# Side-chain replacements in a nanobody against a PAS domain protein

On its target, a PAS domain-containing protein from Roseobacteraceae, this nanobody covers a surface of helices, strands and loops, where hydrophobic and charged side chains lie among glycines.

Target sequence: MIENTDLIEMRDLGFPAPERAAAMMSCTRDCVKLLSPEGLITYMSHNGRCAMEIDDLGAIVGRRWSEVWPSESTPLIEGAVTAACDGKMAHFIAECPTARQRLARWDVTVIGIAGQDGRLDEIMAVSRETLDPCRPLTIT

Starting nanobody: QVQLQESGGGLVQAGGSLRLSCAASGNTSGLNLMGWYRQAPGKEREFVAAIAKSGSANYADSVKGRFTISRDNAKNTVYLQMNSLKPEDTAVYYCASIVQGYWGQGTQVTVSS

Folding the sequences together gives this model.
């Protein structure tokens, strides 16, 4: 059996039925983050941690997503989380240094993931490094 | 497959303190991010605090500075120390495993003026 790092880690963290999500995460270089509805990081994909130069998943689980961005971006990140909680899709392009302080710009899409009862279970943020110009929050 | 049991609720006067406990049993090996939520009558359940296995903690603004979440990983127990309690803190408090979605039965906290 081929070992999938995301599958192993998501199983270790107790995610229910992680197989499809882990497979999708392994197929993209994009950083895939899962957040609680409150905006706390519950997971970051292996390829995402590589792109952000983060060595330790355990050090980021439980951190508020807005706190990993520059403080001037807090309204942007919290606005995206709020939109996702309202069932909307949020998109922006903004700068965030990697953990090793390399300047980087990220094309980010944020959506909510509802459970079977229609309540928000989690938020997903997908980030891709880009040279495109920064773009303010767009909600659809 | 995981059971969460809260304890420590009760009646307390405003300005007082309570300590809630949440004991986890069953297959607890995957538990990492644990949290406390509360629900007052007629309101939606709201986030209070969360703590990761690493000890990293986060709080709702309404309780920051008054409440402290902690954990004992060897005992599979999470605590919520509630100080400077206000009548608006009155609610049923629930322990949750945030990723897995397990919830306890809740413990009543009542803060009288």
């Amino acid at each position: 059996m081929i070992e999938n790092t995301d599958l192993i880690e998501m199983r270790d963290l107790g995610f229910p039925a992680p197989e499809r999500a882990a497979a999708m995460m392994s197929c993209t270089r994009d950083c895939v983050k899962l957040l609680s509805p409150e905006g706390l990081i519950t997971y970051m994909s292996h390829n995402g941690r590589c792109a952000m130069e983060i060595d330790d998943l355990g050090a980021i689980v439980g951190r508020r997503w807005s706190e990993v961005w520059p403080s001037e971006s807090t309204p942007l990140i919290e606005g995206a989380v709020t939109a996702a909680c309202d069932g909307k899709m949020a998109h922006f392009i903004a700068e965030c240094p990697t953990a090793r302080q390399r300047l980087a710009r990220w094309d980010v899409t944020v959506i909510g993931i509802a459970g079977q009862d229609g309540r928000l279970d989690e938020i997903m943020a997908v980030s891709r490094e880009t040279l495109d110009p920064c773009r303010p929050l767009t909600i659809t | 497959q995981v059971q969460l049991q809260e304890s420590g609720g009760g009646l307390v006067q405003a300005g007082g303190s309570l300590r809630l406990s949440c004991a986890a049993s069953g297959n607890t090996s995957g538990l990492n991010l644990m949290g406390w939520y509360r629900q007052a009558p007629g309101k939606e359940r709201e986030f209070v605090a969360a703590i990761a296995k690493s000890g990293s903690a986060n709080y709702a603004d309404s309780v920051k500075g008054r409440f402290t979440i902690s954990r004992d990983n060897a005992k599979n127990t999470v605590y919520l120390q509630m100080n400077s309690l206000k009548p608006e803190d009155t609610a049923v408090y629930y322990c949750a495993s945030i990723v897995q979605g397990y919830w306890g039965q809740g413990t009543q906290v009542t803060v009288s003026s």

Every structure and binding effect here is computed, and none is measured. Numbering runs sequentially along each chain, without an antibody scheme. Each candidate is built from and compared with the template, the best design so far. All replacements are in the binder.

## Leucine 33 to isoleucine, valine 99 to threonine

Problem: How would you characterise the impact of these replacements on the bound state?

Solution: It is predicted to be greatly destabilised. In the template, CDR1's Leu33 rests on target Gly62, and CDR3's Val99 on target Phe15 and Thr42. The candidate has no reliable pose. Shifted branching at 33 or a hydroxyl at 99 could each disturb packing, and both are discarded.

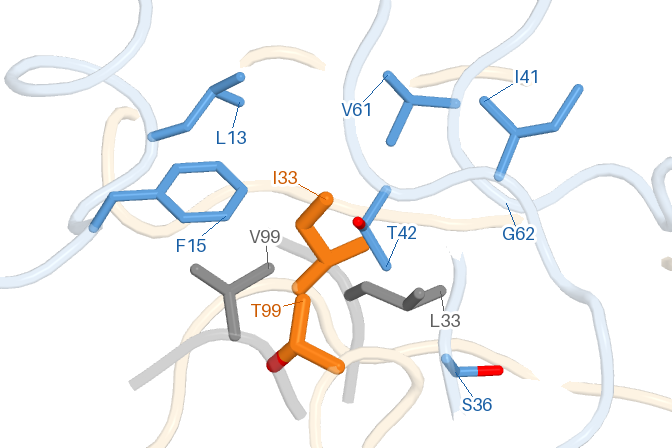
Leucine 33 to isoleucine and valine 99 to threonine near target Leu13, Phe15, Thr42 and Gly62, with old side chains gray, new ones orange and target residues blue. These views use one predicted model apiece and draw its polar contacts as dashes; the text goes by what most predictions agree on, which may be fewer bonds.

## Valine 99 to isoleucine

Problem: I only have budget for candidates that improve binding. Does valine 99 to isoleucine qualify?

Solution: It qualifies; predicted binding goes up. Isoleucine keeps valine's contacts with target Phe15 and Thr42 and also reaches target Leu13. Its extra carbon probably fills this largely hydrophobic patch better. This candidate becomes the template.

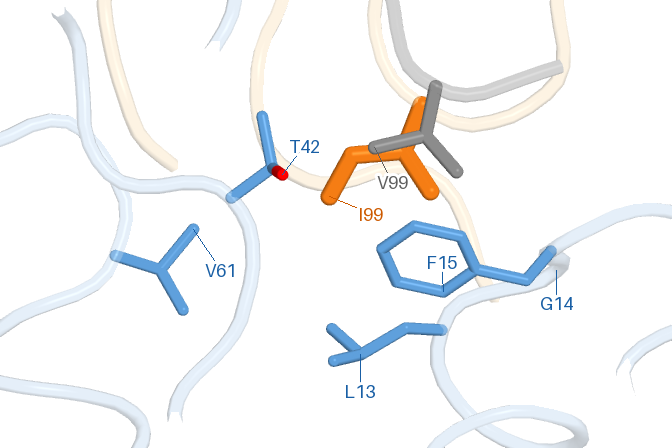
Valine 99 to isoleucine beside target Leu13, Phe15 and Thr42.

## Serine 56 to aspartate, asparagine 58 to leucine

Problem: Does this CDR2 pair tend to improve or spoil binding?

Solution: It is predicted to spoil it badly. Binder Ser56 grazes target Gly62 and Arg63, while aspartate makes no lasting contact. Binder Asn58 lies against target Leu40 and hydrogen-bonds to the target's Gly62 backbone. Leucine packs against target Leu40 and Arg64 but cannot make that bond, a plausible cost, though neither replacement is tested alone. The template stays.

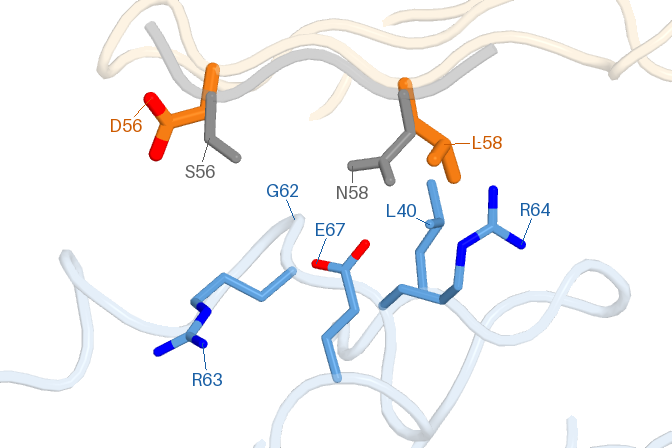
Serine 56 to aspartate and asparagine 58 to leucine near target Leu40, Gly62, Arg63 and Arg64.

## Leucine 33 to serine, asparagine 58 to leucine

Problem: Judge this candidate: does binding drop?

Solution: Yes, predicted binding drops steeply. Binder Leu33 and Asn58 both engage target Gly62, through packing and a backbone hydrogen bond respectively. Removing both may leave that loop unsecured, but no dependable pose emerges to show it. Neither replacement is kept.

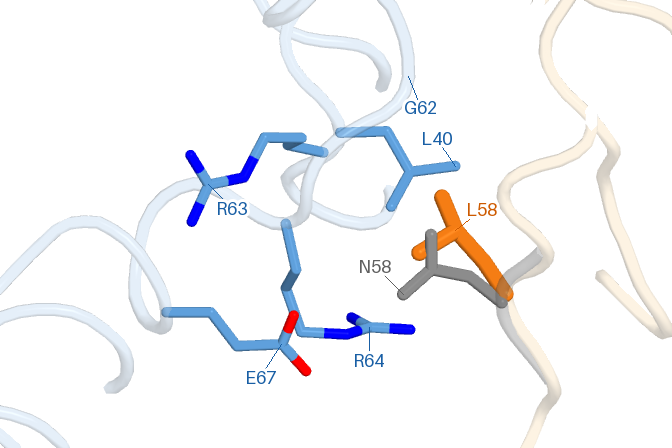
Asparagine 58 to leucine, laid onto the template's pose, near target Leu40, Gly62 and Arg64.

## Glycine 30 to tryptophan

Problem: What does glycine 30 to tryptophan, in CDR1, do to the bound state?

Solution: Its predicted stability is essentially unaltered. Glycine skims target Asp12 and Leu13, whereas tryptophan lies against target Gly14. The large ring fits but seems to add little, so the template keeps glycine.

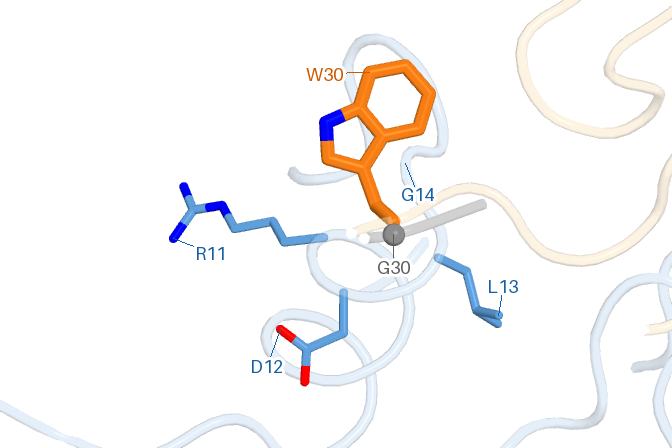
Glycine 30 to tryptophan beside target Asp12, Leu13 and Gly14.

## Serine 54 to threonine

Problem: If only improvements earn a place, does serine 54 to threonine, in CDR2, qualify?

Solution: It doesn't; predicted binding is flat. Both side chains only brush target Gly58, and the added methyl group finds no new partner. Serine stays.

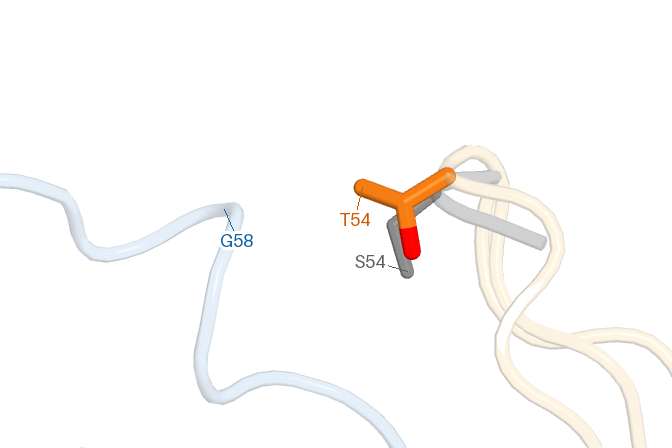
Serine 54 to threonine beside target Gly58.

## Leucine 33 to alanine

Problem: Would you expect leucine 33 to alanine to improve or spoil binding?

Solution: The prediction is that it spoils it severely. Leucine's packing on target Gly62 disappears, and the binder adopts another pose, with alanine scarcely reaching target Leu13 and Val61. This lone replacement suggests that leucine's bulk helps seat the binder. The template is unchanged.

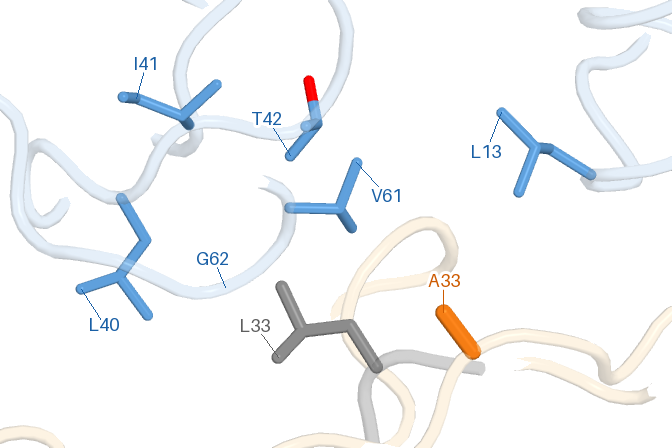
Leucine 33 to alanine near target Leu13, Val61 and Gly62.

## Isoleucine 99 to arginine

Problem: Judge isoleucine 99 to arginine: does binding fall?

Solution: Yes, it falls in the model. Arginine still lies against target Phe15 and Thr42 and forms a salt bridge with target Glu122, but the contact with target Leu13 is lost and the pose changes. The charge pair apparently cannot repay the lost hydrophobic fit. Isoleucine stays.

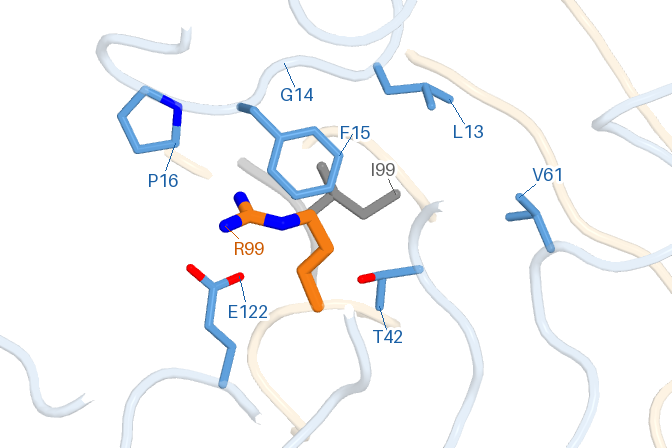
Isoleucine 99 to arginine near target Leu13, Phe15, Thr42 and Glu122.

## Asparagine 32 to valine, isoleucine 99 to valine

Problem: How do these CDR1 and CDR3 replacements affect the bound state?

Solution: It is predicted to be strongly destabilised. Valine at 32 leans on target Leu13, as asparagine does. Valine at 99 retains target Phe15 and Thr42 but gives up Leu13, undoing the earlier gain. That probably explains part of the loss; the contacts reveal no fault at 32. Both are set aside.

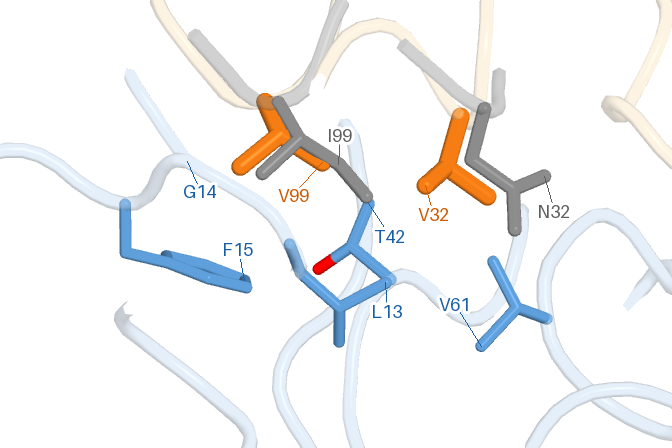
Asparagine 32 to valine and isoleucine 99 to valine near target Leu13, Phe15 and Thr42.

## Leucine 33 to phenylalanine, tyrosine 59 to asparagine

Problem: My budget covers only gains in binding. Does this pair qualify?

Solution: It doesn't; computed binding goes far down. Phenylalanine meets target Leu13 and Val61 instead of Gly62, and asparagine loses the faint touch that CDR2's Tyr59 has with target Arg64.

The pose shifts. Binder framework residues Tyr37 and Phe47 let go of target Glu38, with Tyr37 losing its hydrogen bond and moving onto target Leu40 and Gly62. Binder Glu44 also approaches the like-charged target Glu78. The bulkier ring at 33 may drive this, though it is not isolated. The template stands.

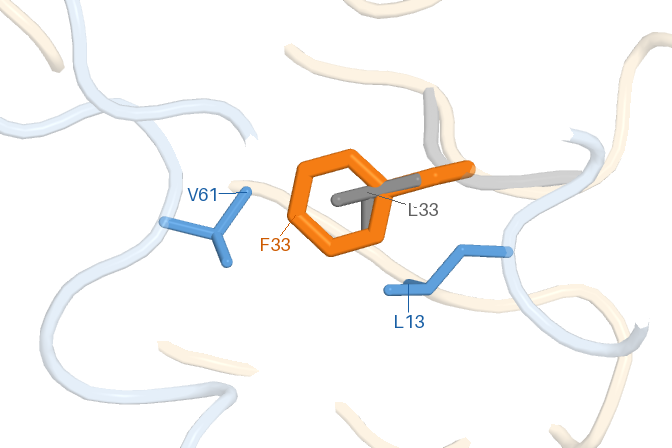
Leucine 33 to phenylalanine near target Leu13 and Val61, with the template laid onto the new pose.

## Serine 54 to arginine

Problem: Does serine 54 to arginine tend to help or harm binding?

Solution: It is predicted to harm it greatly. Serine just touches target Gly58, while the arginine candidate yields no trustworthy pose. Arginine may be too large here, even with acidic target Asp56 nearby, but there are no contacts to confirm this. Serine remains.

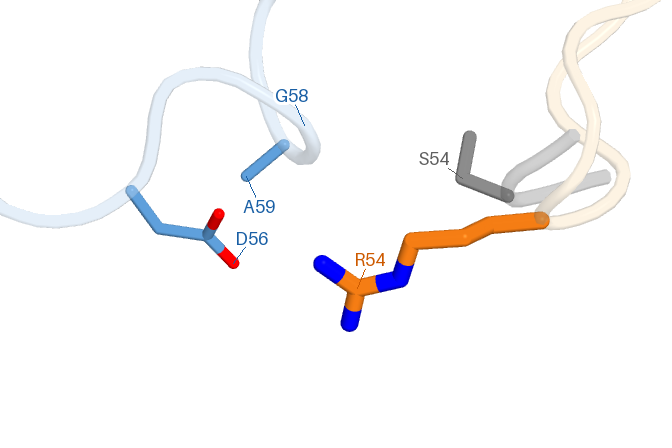
Serine 54 to arginine, laid onto the template's pose, near target Asp56, Gly58 and Ala59.

## Serine 56 to asparagine, tyrosine 59 to phenylalanine

Problem: Judge this CDR2 candidate: does binding drop?

Solution: No, predicted binding climbs. Where serine grazes target Gly62 and Arg63, binder Asn56 hydrogen-bonds to the backbone of target Ala59 and Val61. Its amide can donate hydrogen bonds, which the earlier aspartate cannot. Binder Phe59 bonds through its own backbone to target Arg64, which tyrosine only brushes in the template.

Nearby, binder Ala52 settles against target Val61, and binder Ser54 bonds to the backbone of target Gly58. CDR2 seems better seated overall, though the credit cannot be divided. Both replacements enter the template.

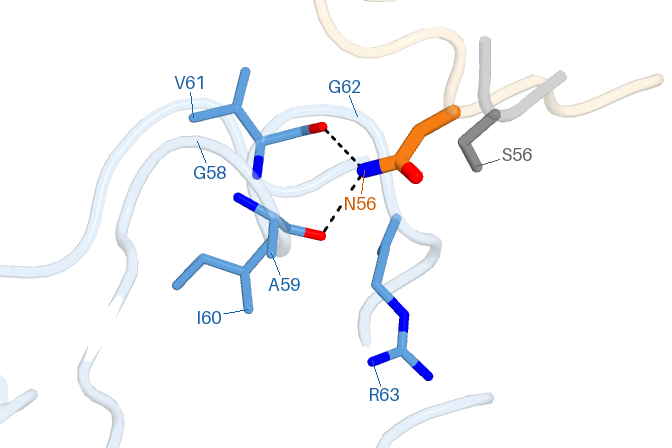
Serine 56 to asparagine beside target Ala59, Val61, Gly62 and Arg63.

## Leucine 33 to tryptophan

Problem: How would you characterise the bound state after leucine 33 to tryptophan?

Solution: It is heavily destabilised in the model. The binder docks differently, with tryptophan against target Gly58 and Val61 in place of leucine against Gly62. Since smaller, larger and differently branched residues all appear in poor candidates, leucine's particular shape probably matters. It stays.

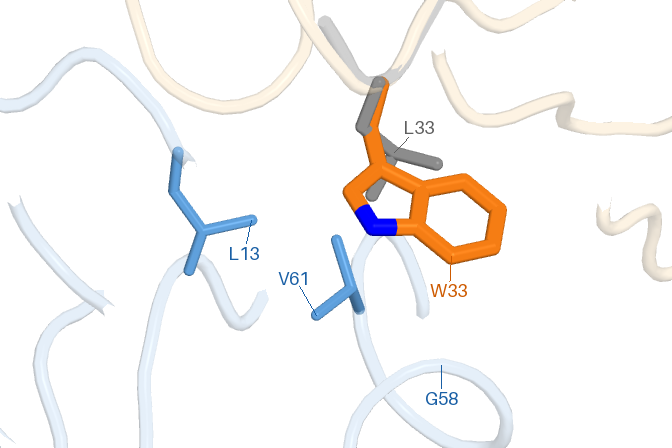
Leucine 33 to tryptophan near target Leu13, Gly58 and Val61, with the template laid onto the new pose.

## Serine 54 to asparagine, asparagine 58 to histidine

Problem: Only stronger binding merits the expense. Does this pair qualify?

Solution: It doesn't; predicted binding goes down. Binder Asn54 preserves serine's bond to the backbone of target Gly58. Binder His58, however, merely skims target Leu40, Gly62 and Arg64, losing asparagine's packing and its bond to Gly62.

Binder Ala52 leaves target Val61, and binder Asn56 loses its bond to target Ala59. A new bond from binder Gln100 to the target's Gly14 backbone seemingly cannot offset this loosening of CDR2. Neither replacement is kept.

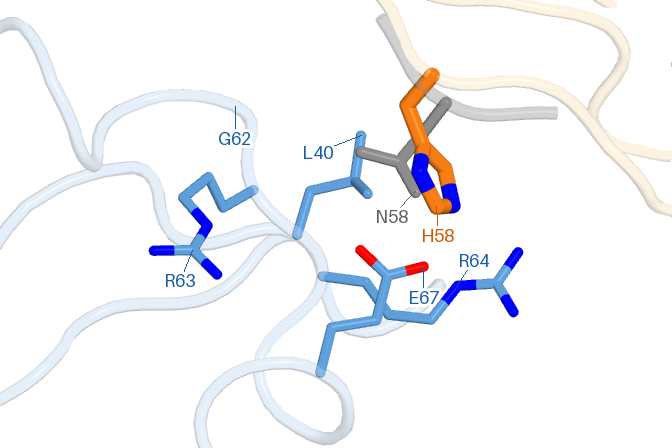
Asparagine 58 to histidine near target Leu40, Gly62 and Arg64.

## Serine 54 to alanine

Problem: Does serine 54 to alanine tend to improve or spoil binding?

Solution: By prediction, it seems to do neither. Alanine lacks serine's hydrogen bond to the backbone of target Gly58 and makes only glancing contact there, so that bond appears to be worth little. The template keeps serine.

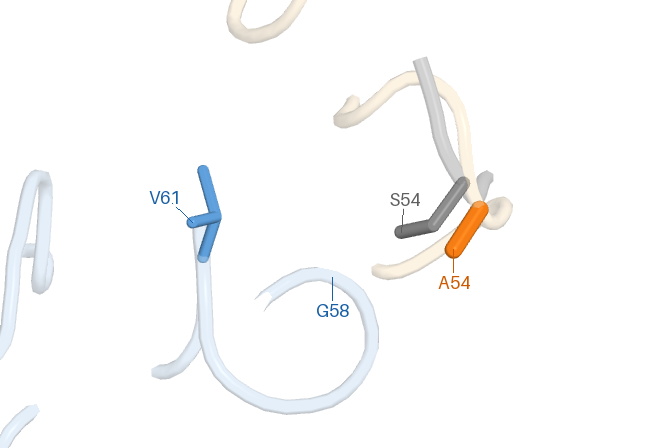
Serine 54 to alanine near target Gly58 and Val61.

## Alanine 50 to tryptophan, asparagine 58 to tyrosine

Problem: Judge these CDR2 replacements: does binding decline?

Solution: Yes, it is predicted to decline sharply. The binder takes a different pose. Tryptophan trades alanine's light touch on target Leu40 for packing on target Gly58 and Val61 and a bond to Val61's backbone. Tyrosine lies on target Gly58 and Ala59, abandoning asparagine's hold on Leu40 and Gly62. The rings are probably too bulky together for the original fit. The template stays.

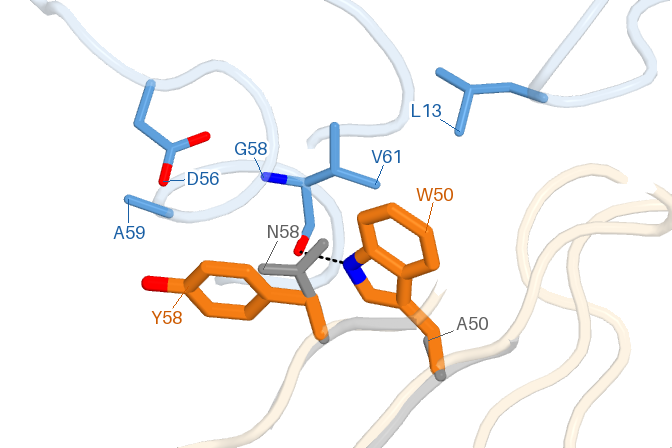
Alanine 50 to tryptophan and asparagine 58 to tyrosine near target Gly58, Ala59 and Val61, with the template laid onto the new pose.

## Serine 54 to glutamine, asparagine 58 to serine

Problem: What impact does this pair have on the bound state?

Solution: It is predicted to be stabilised. In place of serine's bond to the backbone of target Gly58, binder Gln54 packs on that glycine and hydrogen-bonds to target Asp56 and the backbone of target Ala59. Binder Ser58 gives up asparagine's packing on target Leu40 but keeps the bond to the target's Gly62 backbone. Binder Asn56 gains a bond to the backbone of target Gly58. The richer polar network probably explains the gain, though neither replacement is isolated. Both are carried forward.

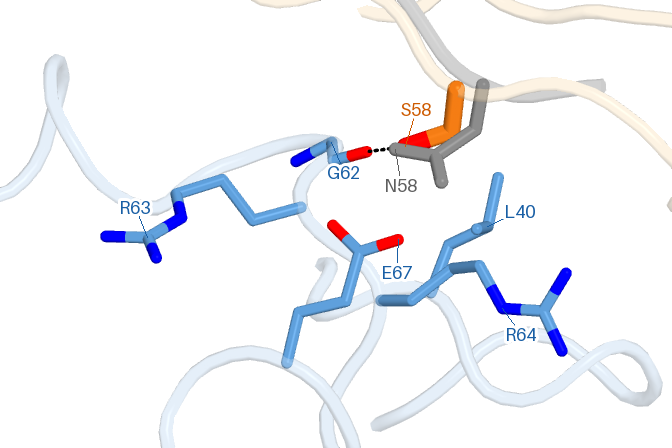
Asparagine 58 to serine near target Leu40, Gly62 and Arg64.

## What this target wants from a binder

That last candidate is the best overall, with a confidently modelled interface and far better predicted binding than the start. It carries Gln54, Asn56, Ser58, Phe59 and Ile99.

Final nanobody: QVQLQESGGGLVQAGGSLRLSCAASGNTSGLNLMGWYRQAPGKEREFVAAIAKQGNASFADSVKGRFTISRDNAKNTVYLQMNSLKPEDTAVYYCASIIQGYWGQGTQVTVSS

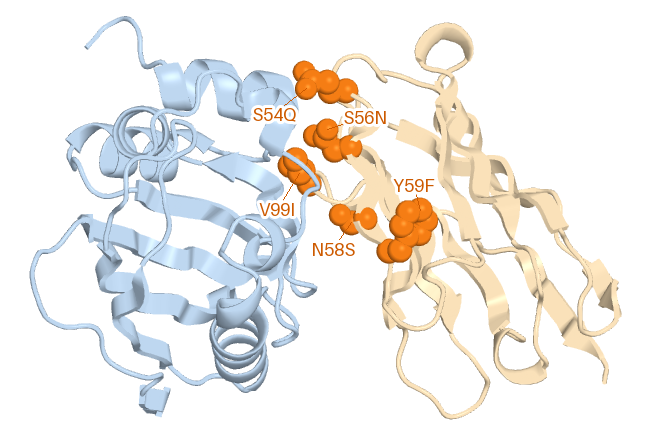
The whole final complex, with the target pale blue, the binder pale orange and side chains that differ from the start as orange spheres.

The predictions favor aliphatic side chains at two binder positions: leucine at 33 against target Gly62, and isoleucine at 99 against target Leu13, Phe15 and Thr42. Framework Tyr37 and Phe47, never replaced, cover target Glu38 and Leu40.

In CDR2, they favor neutral hydrogen-bond donors facing the target backbone from Gly58 to Gly62: glutamine at 54, asparagine at 56, and serine or asparagine at 58. Phenylalanine at 59 accompanies these, bonding to target Arg64 through its backbone. This support comes from paired replacements.

They argue against changing Leu33 or placing arginine at 54 or 99 and, less directly, against aspartate at 56, tryptophan at 50, or residues at 58 that lose the bond to target Gly62. Above all, they favor contacts that preserve the pose, since every candidate that rearranges it fares worse.